# Redesigning a nanobody against an M15 family peptidase

The target is an M15 family peptidase from Enterobacteriaceae: MSSYSYNHPLFGYVTYETAHTPAIFGDDITFTSGFNTDELSMIHIPQLAGITNFVSTIYFHNKAHNQLLSAFMEIENEGLLHHITNFNSVFNMRLRRPTNGKFSTLPSNHSFGIAIDINQGDGQNGISSAPLAPIFLKYGFGWGNSFTSPDPMHYEVNQFL

The starting nanobody, numbered sequentially along its chain, is: QVQLQESGGGLVQAGGSLRLSCAASGRTFSILAMAWFRQTPGKEREFVAAIDAGSGETLYADSVKGRLTISRGNAKNTVSLQMNVLKPDDTAVYYCAAKAFKPPSSVFYWGQGTQVTVSS

Computed backbone of the complex, before any changes:
């Protein structure tokens, strides 16, 4: 069992543990202070019901439910749902994947219920989600395409609205 | 709680194919990822393949890369393992697993296993 800490832009000082169990997409973590999974609850996103095999109901941060739902409503109202071919589970309590052979000790933002991945597996790292980006930005999300190491599938809450 | 039921195992000749299936029931909305492991007698369970429940991102053990393919099944809450160009070394009990959120942590649920036997 290893213990870590860092400062998150939205949540402040956070501590967590990992046993480095067999990783499926990164090592699993459990938060120990500064963030509590009670901050997450289930949200149903009707627009996803025909798109995913497992889930149109996901864990997402309580403070961001309305902004997420508003984004999907606008995507639907603008006739843009067809740009969504795949949707990743938003919540997954794990460390970030290794980079350049170095293991990360930082949690994925999916661990806080504030991140989503759209169109992974499109052969272009999710760039096919790009038509949706202006709507997500309007509702307080950042687009991973703007990261120093671009991740076009990735969207995450920058500001609670 | 999540329950898992594997199917599709059996006897096949070397070079042949099988398709395994795993159906999840119970609190399936809590599933974050699904995976296949395998075990031969006297050895520890060995990771085979995994798929993220939302994105469909896949991960494979090196020993099966290019021969085995994990995918979402046709039915809700189902994953499949397409097994091609089977070798006697692939003989094992294959277990479906699900990583699920059970507050405050993540846990694994396991199926009962299905036997795959590859004859030379």
């Amino acid at each position: 069992m290893s213990s870590y800490s860092y400062n998150h832009p939205l949540f402040g000082y956070v501590t967590y543990e990992t046993a480095h169990t067999p990783a499926i997409f990164g090592d699993d973590i459990t938060f120990t202070s500064g963030f509590n999974t009670d901050e997450l609850s289930m949200i149903h996103i009707p627009q996803l019901a025909g798109i995913t095999n497992f889930v149109s109901t996901i864990y997402f941060h309580n403070k961001a439910h309305n902004q997420l739902l508003s984004a999907f409503m606008e995507i639907e109202n603008e006739g843009l749902l067809h740009h969504i071919t795949n949707f990743n589970s938003v919540f997954n309590m794990r460390l970030r994947r290794p980079t350049n052979g170095k293991f990360s000790t930082l949690p994925s933002n999916h661990s806080f219920g504030i991140a989503i991945d759209i169109n992974q597996g499109d052969g272009q790292n999710g760039i096919s989600s790009a038509p949706l980006a202006p709507i997500f930005l309007k509702y307080g999300f950042g687009w991973g395409n703007s990261f120093t190491s671009p991740d076009p599938m990735h969207y995450e809450v920058n500001q609670f609205l | 709680q999540v329950q898992l039921q594997e199917s599709g195992g059996g006897l096949v000749q070397a070079g042949g194919s099988l398709r395994l299936s795993c159906a999840a029931s119970g609190r399936t909305f809590s599933i974050l990822a699904m995976a296949w492991f395998r075990q031969t007698p006297g050895k520890e369970r060995e990771f085979v393949a995994a798929i993220d429940a939302g994105s469909g991102e896949t991960l494979y053990a090196d020993s099966v890369k290019g021969r085995l393919t994990i995918s979402r099944g046709n039915a809700k809450n189902t994953v499949s393992l397409q097994m091609n160009v089977l070798k006697p070394d692939d003989t094992a009990v294959y277990y479906c697993a699900a990583k699920a959120f059970k507050p405050p942590s993540s846990v694994f649920y396991w199926g009962q296993g299905t036997q795959v036997t590859v004859s030379s």

All structures and effects on binding described here are computed predictions, not measurements.

1. The starting nanobody serves as the reference, the best design so far. T58V replaces a CDR2 threonine that only grazes the target's F25. The replacement is predicted to be neutral, and the reference stays. Valine cannot be placed with confidence, but the result suggests that the threonine's hydroxyl contributes little.

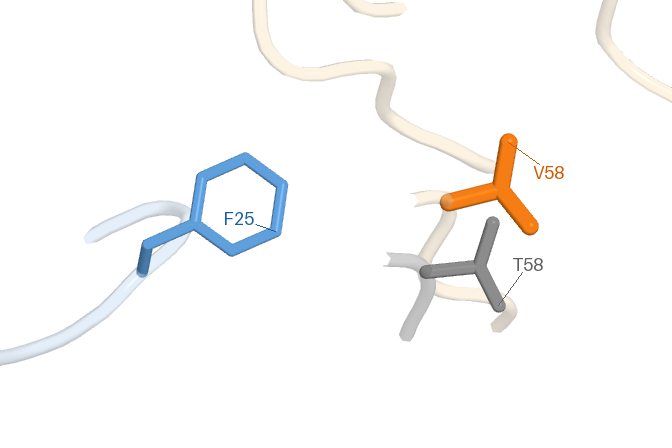
T58V near the target's F25, with the old side chain in gray, the new one in orange and target residues in blue. In every panel, a dashed line is a polar contact in that particular model; the description keeps to bonds found in a majority of the models.

2. In CDR1, L32P replaces a leucine that rests against the target's F91. Predicted binding is about the same, so the reference is unchanged. Proline lies against the target's N92 instead. The nanobody's K76 also reaches target N53, while its S55 leaves target N88, and these shifts may cancel out.

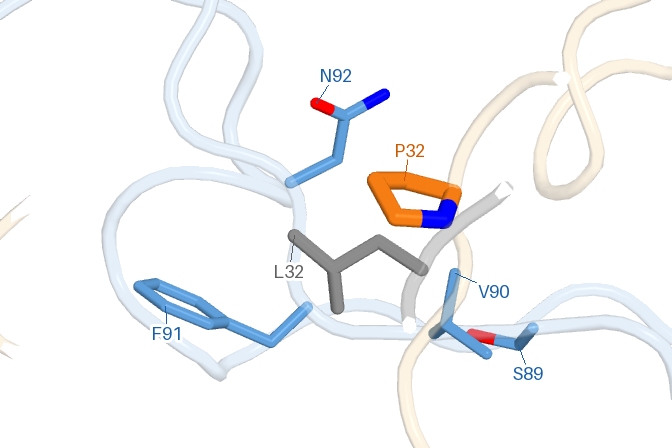
L32P with the target's S89, V90, F91 and N92.

3. F29G removes a CDR1 aromatic ring that contacts the target's M42. This is predicted to make little difference and is not carried forward. There is no reliable pose to inspect, though the ring seems dispensable at this stage.

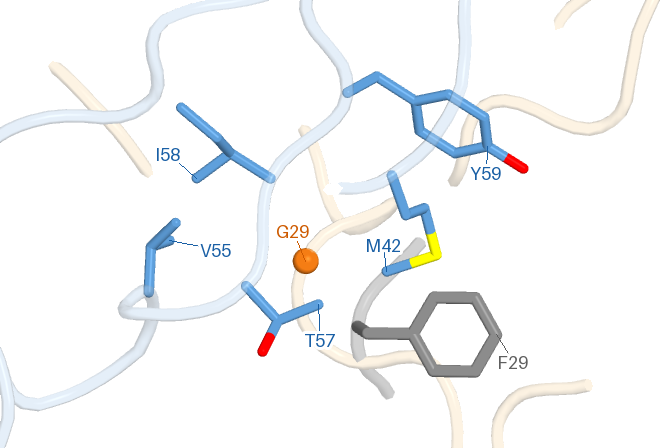
F29G with the target's M42, V55, T57, I58 and Y59.

4. G54R puts arginine in place of a CDR2 glycine that brushes the target's F87, N88 and S89. The design is a poorer predicted binder than the reference. Its geometry is uncertain, but a long side chain may be hard to accommodate so close to this target loop.

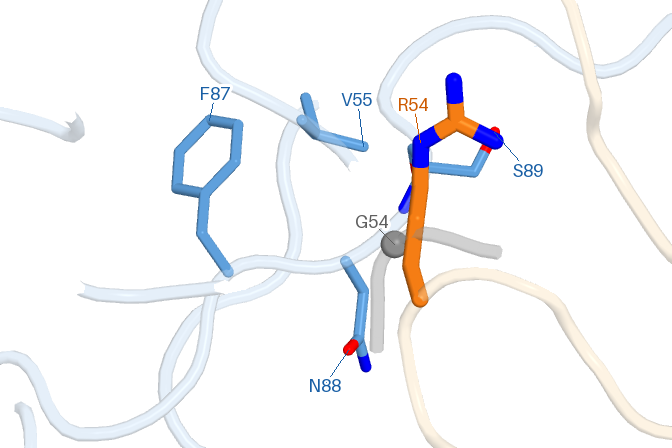
G54R with the target's V55, F87, N88 and S89.

5. L32I changes the CDR1 leucine beside the target's F91 to its isomer. The replacement is predicted to boost binding, and this design becomes the reference. Isoleucine contacts the target's N92, which loses its hydrogen bond to nanobody K99. Elsewhere, the nanobody's R27 gains a hydrogen bond to target Y59, and its framework residues F37 and F47 settle against target I24. Proline also reaches N92 without benefit, so the gain more likely comes from the wider adjustment of the interface.

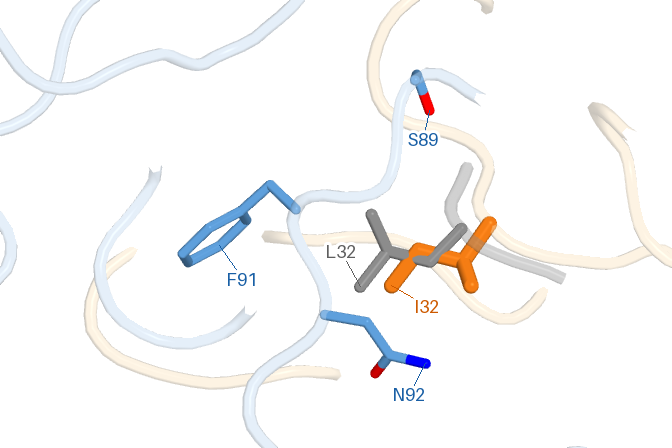
L32I with the target's S89, F91 and N92.

6. In CDR3, P103L replaces a proline in light contact with the target's T37 and Y59. Predicted binding falls sharply, and the reference stands. No dependable pose emerges. Proline restricts the backbone, so its role may be to hold CDR3 in shape.

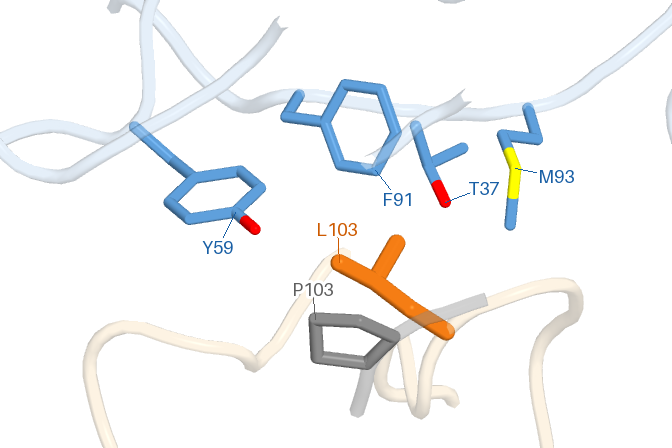
P103L with the target's T37, Y59, F91 and M93.

7. P104S replaces the next proline, which skims the target's T37 and M93. This is predicted to be strongly deleterious and is dropped. The model cannot place the serine confidently. With so little direct contact to lose, added flexibility in the loop is a plausible cause.

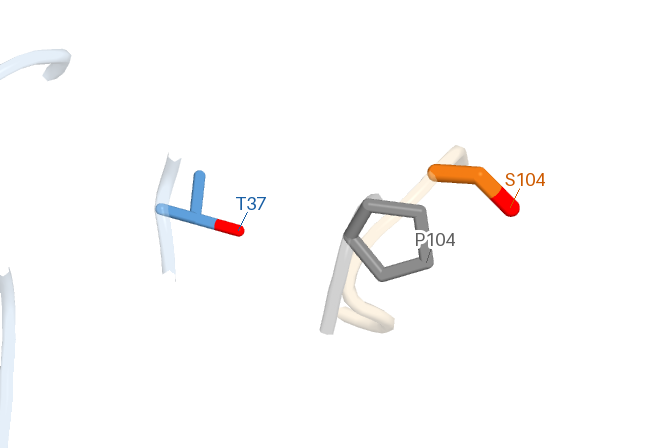
P104S beside the target's T37.

8. S105F swaps a small CDR3 serine, just within reach of the target's M93, for phenylalanine. The design is a much poorer predicted binder, leaving the reference in place. The pose is unresolved, but a large, rigid ring may not fit here.

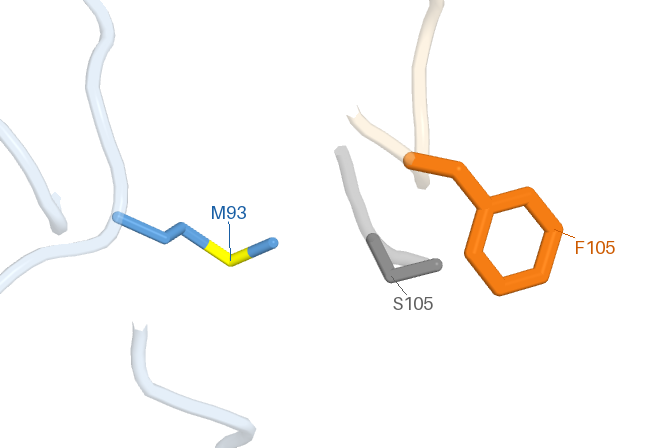
S105F beside the target's M93.

9. I51V shortens a CDR2 isoleucine that has only marginal contact with the target's F25. The predicted effect is neutral, and the reference keeps isoleucine. Valine is just as peripheral. The nanobody's M34 gains contact with target F54, and its F101 with target L40, but neither brings an evident advantage.

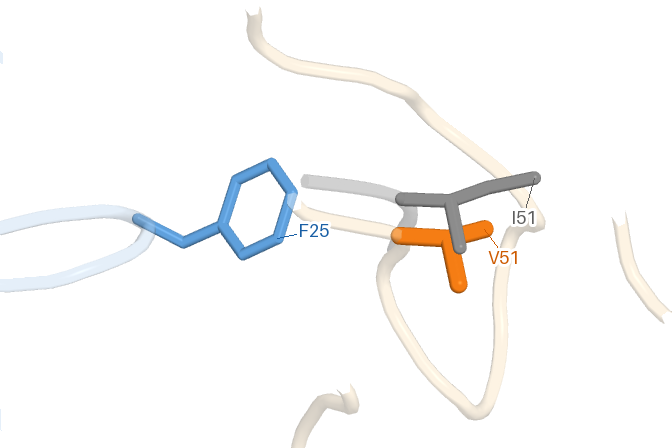
I51V near the target's F25.

10. F101I replaces the CDR3 phenylalanine nestled among the target's T37, Y59, F91 and M93. It is predicted to diminish binding greatly and is set aside. No confident arrangement is found. Isoleucine is also hydrophobic, so this patch probably needs the reach and flat shape of a ring as well.

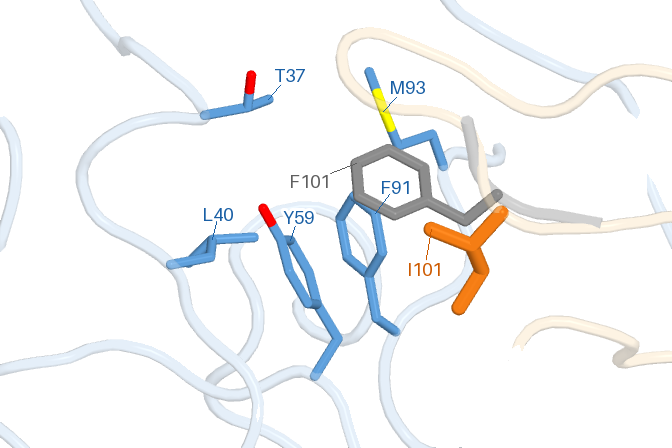
F101I with the target's T37, L40, Y59, F91 and M93.

11. F101Y adds a hydroxyl to that same ring, amid the target's T37, Y59, F91 and M93. Predicted binding weakens, so phenylalanine stays. Tyrosine retains the contacts with Y59, F91 and M93 but loses T37. Its polar tip may sit poorly in this largely nonpolar patch and nudge the ring aside.

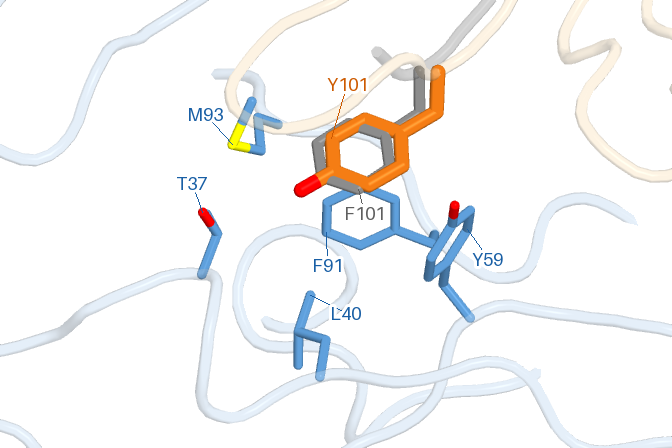
F101Y with the target's T37, L40, Y59, F91 and M93.

12. A33R replaces a CDR1 alanine that lies against the target's F25. The replacement is predicted to be deleterious and is not kept. Arginine's placement is uncertain, but a bulky, charged group could disrupt the close fit between a methyl group and an aromatic ring.

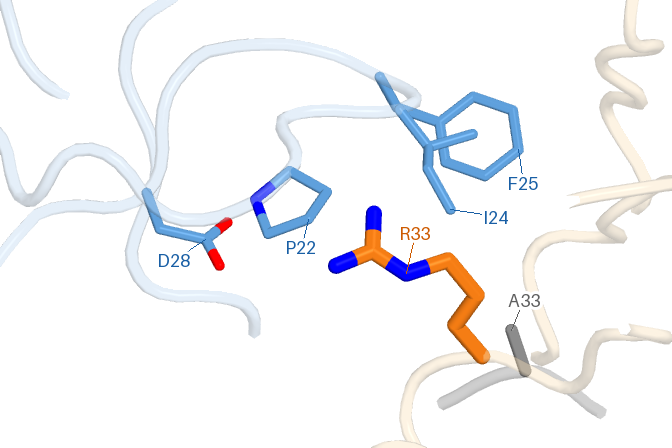
A33R with the target's P22, I24, F25 and D28.

13. S105Y puts tyrosine in place of the CDR3 serine at the edge of the target's M93. The result is a far poorer predicted binder than the reference. As with phenylalanine, there is no trustworthy pose. Restoring a hydroxyl does not help, which points to the ring as the likely problem.

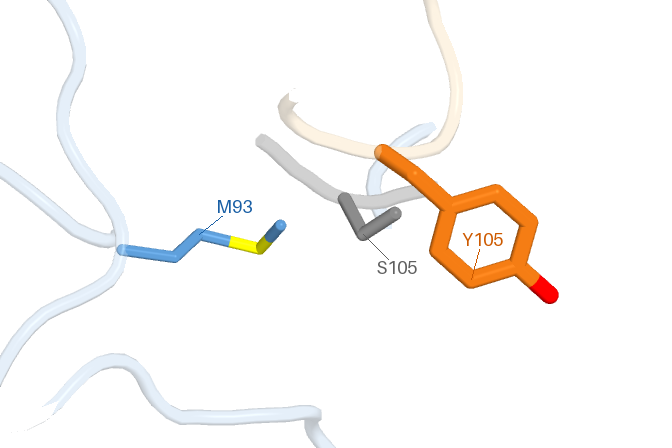
S105Y beside the target's M93.

14. S55G removes a CDR2 side chain that, in the reference, leans on the target's Q120. This is predicted to be beneficial, and the new reference carries both L32I and S55G. Glycine makes only faint contact with target N86, while the nanobody's M34 picks up target F54. The local contacts hardly explain the gain, though glycine may let the CDR2 turn adopt a more comfortable shape.

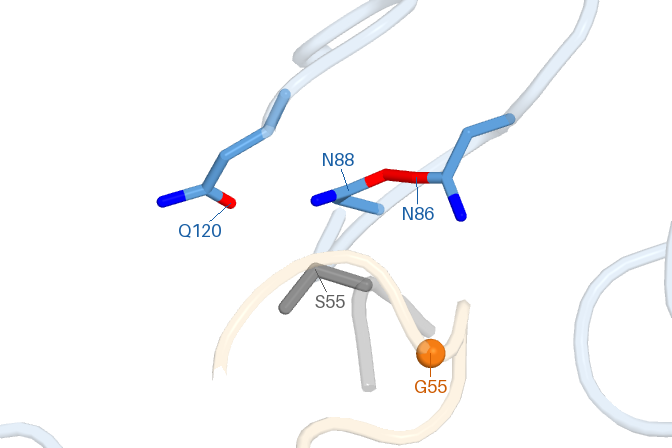
S55G with the target's N86, N88 and Q120.

15. D52N replaces a CDR2 aspartate next to the target's F25 with its uncharged amide counterpart. The design is a better predicted binder and becomes the reference, with L32I and S55G retained. Asparagine stays against F25 and adds a hydrogen bond to target Q120, while the backbone of nanobody G73 gains one to target N53. An amide can both donate and accept hydrogen bonds, and probably costs less than a carboxylate to shield from water beside an aromatic ring.

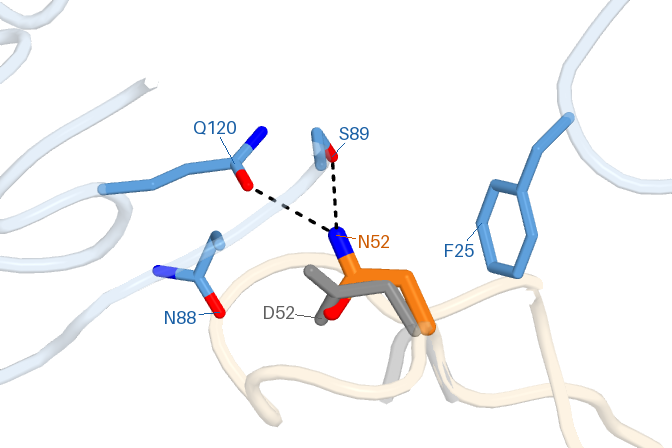
D52N with the target's F25, N88, S89 and Q120.

16. P103L is now made in the updated reference, where the CDR3 proline still only brushes the target's T37 and Y59. It is predicted to diminish binding, so proline remains. Leucine packs against the target's T37, Y59, F91 and M93, but other nanobody residues give way: F101 loses target T37, F29 loses target T57, and R27 loses its hydrogen bond to target Y59. Leucine may be crowding its neighbours as well as loosening the loop.

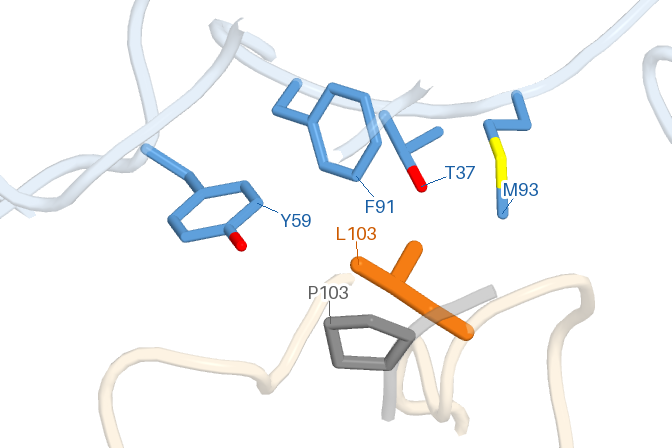
P103L with the target's T37, Y59, F91 and M93.

17. G54M introduces methionine at the CDR2 glycine that lightly touches the target's N86, F87 and N88. The replacement is predicted to be deleterious, and the reference holds. Methionine contacts the target's V55, F87 and N88, and nanobody R72 reaches target F54. However, the nanobody loses its contacts from F29 to target T57 and from F47 to target I24, along with the hydrogen bond from G73 to target N53. As may be true of arginine, making room for a long side chain seems to disturb the overall fit.

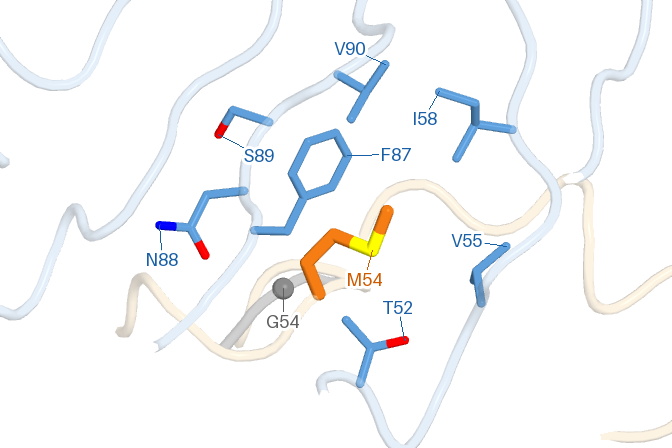
G54M with the target's T52, V55, I58, F87, N88, S89 and V90.

18. S105L places leucine at the CDR3 serine bordering the target's M93. Predicted binding is essentially unchanged, and the reference keeps serine. Leucine merely grazes the target's T30 and M93. The position may tolerate an aliphatic chain better than a ring, although the aromatic replacements were made in an earlier reference.

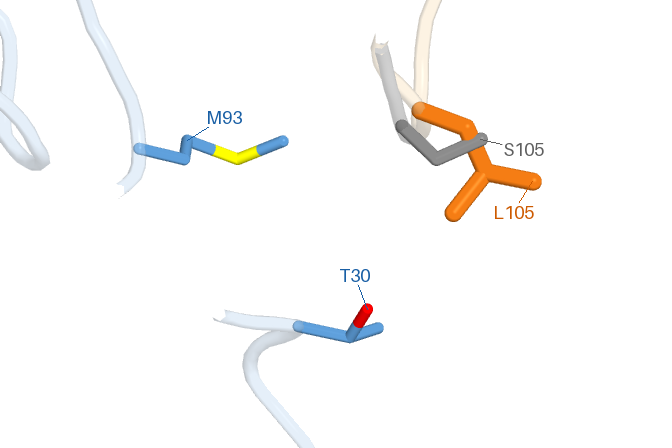
S105L with the target's T30 and M93.

The best design overall is design 15, which combines L32I, D52N and S55G. It is a far better predicted binder than the starting nanobody, though its modelled interface is only moderately confident.

Its sequence is: QVQLQESGGGLVQAGGSLRLSCAASGRTFSIIAMAWFRQTPGKEREFVAAINAGGGETLYADSVKGRLTISRGNAKNTVSLQMNVLKPDDTAVYYCAAKAFKPPSSVFYWGQGTQVTVSS

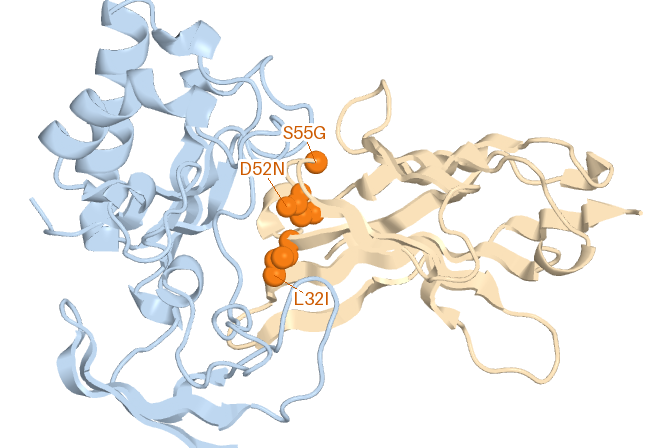
The final complex, with the target in pale blue, the nanobody in pale orange and side chains that differ from the start as orange spheres.

The predictions favor a binder that covers two largely hydrophobic patches on this target. One, formed by the target's T37, L40, Y59, F91 and M93, takes the nanobody's F101 and prefers phenylalanine to either isoleucine or tyrosine. The other centres on the target's I24 and F25. The nanobody's F37, F47, A50 and F108 meet I24, while its A33, A50, N52, E57 and L59 surround F25. Here the predictions prefer alanine to arginine at nanobody position 33, and a neutral amide to an acid at 52.

Polar contacts border these patches in the model. The nanobody's K99 and E57 form salt bridges with target D28 and R97, respectively. Its N52 and E57 hydrogen-bond to target Q120, and its R27 to target Y59. The partners at 27, 57 and 99 were never replaced, so their individual worth is untested.

Around those contacts, the predictions favor isoleucine at nanobody position 32, glycines at 54 and 55, and prolines at 103 and 104. They disfavor long side chains at 54, aromatic rings at 105, and added bulk that makes new contacts at the expense of existing ones.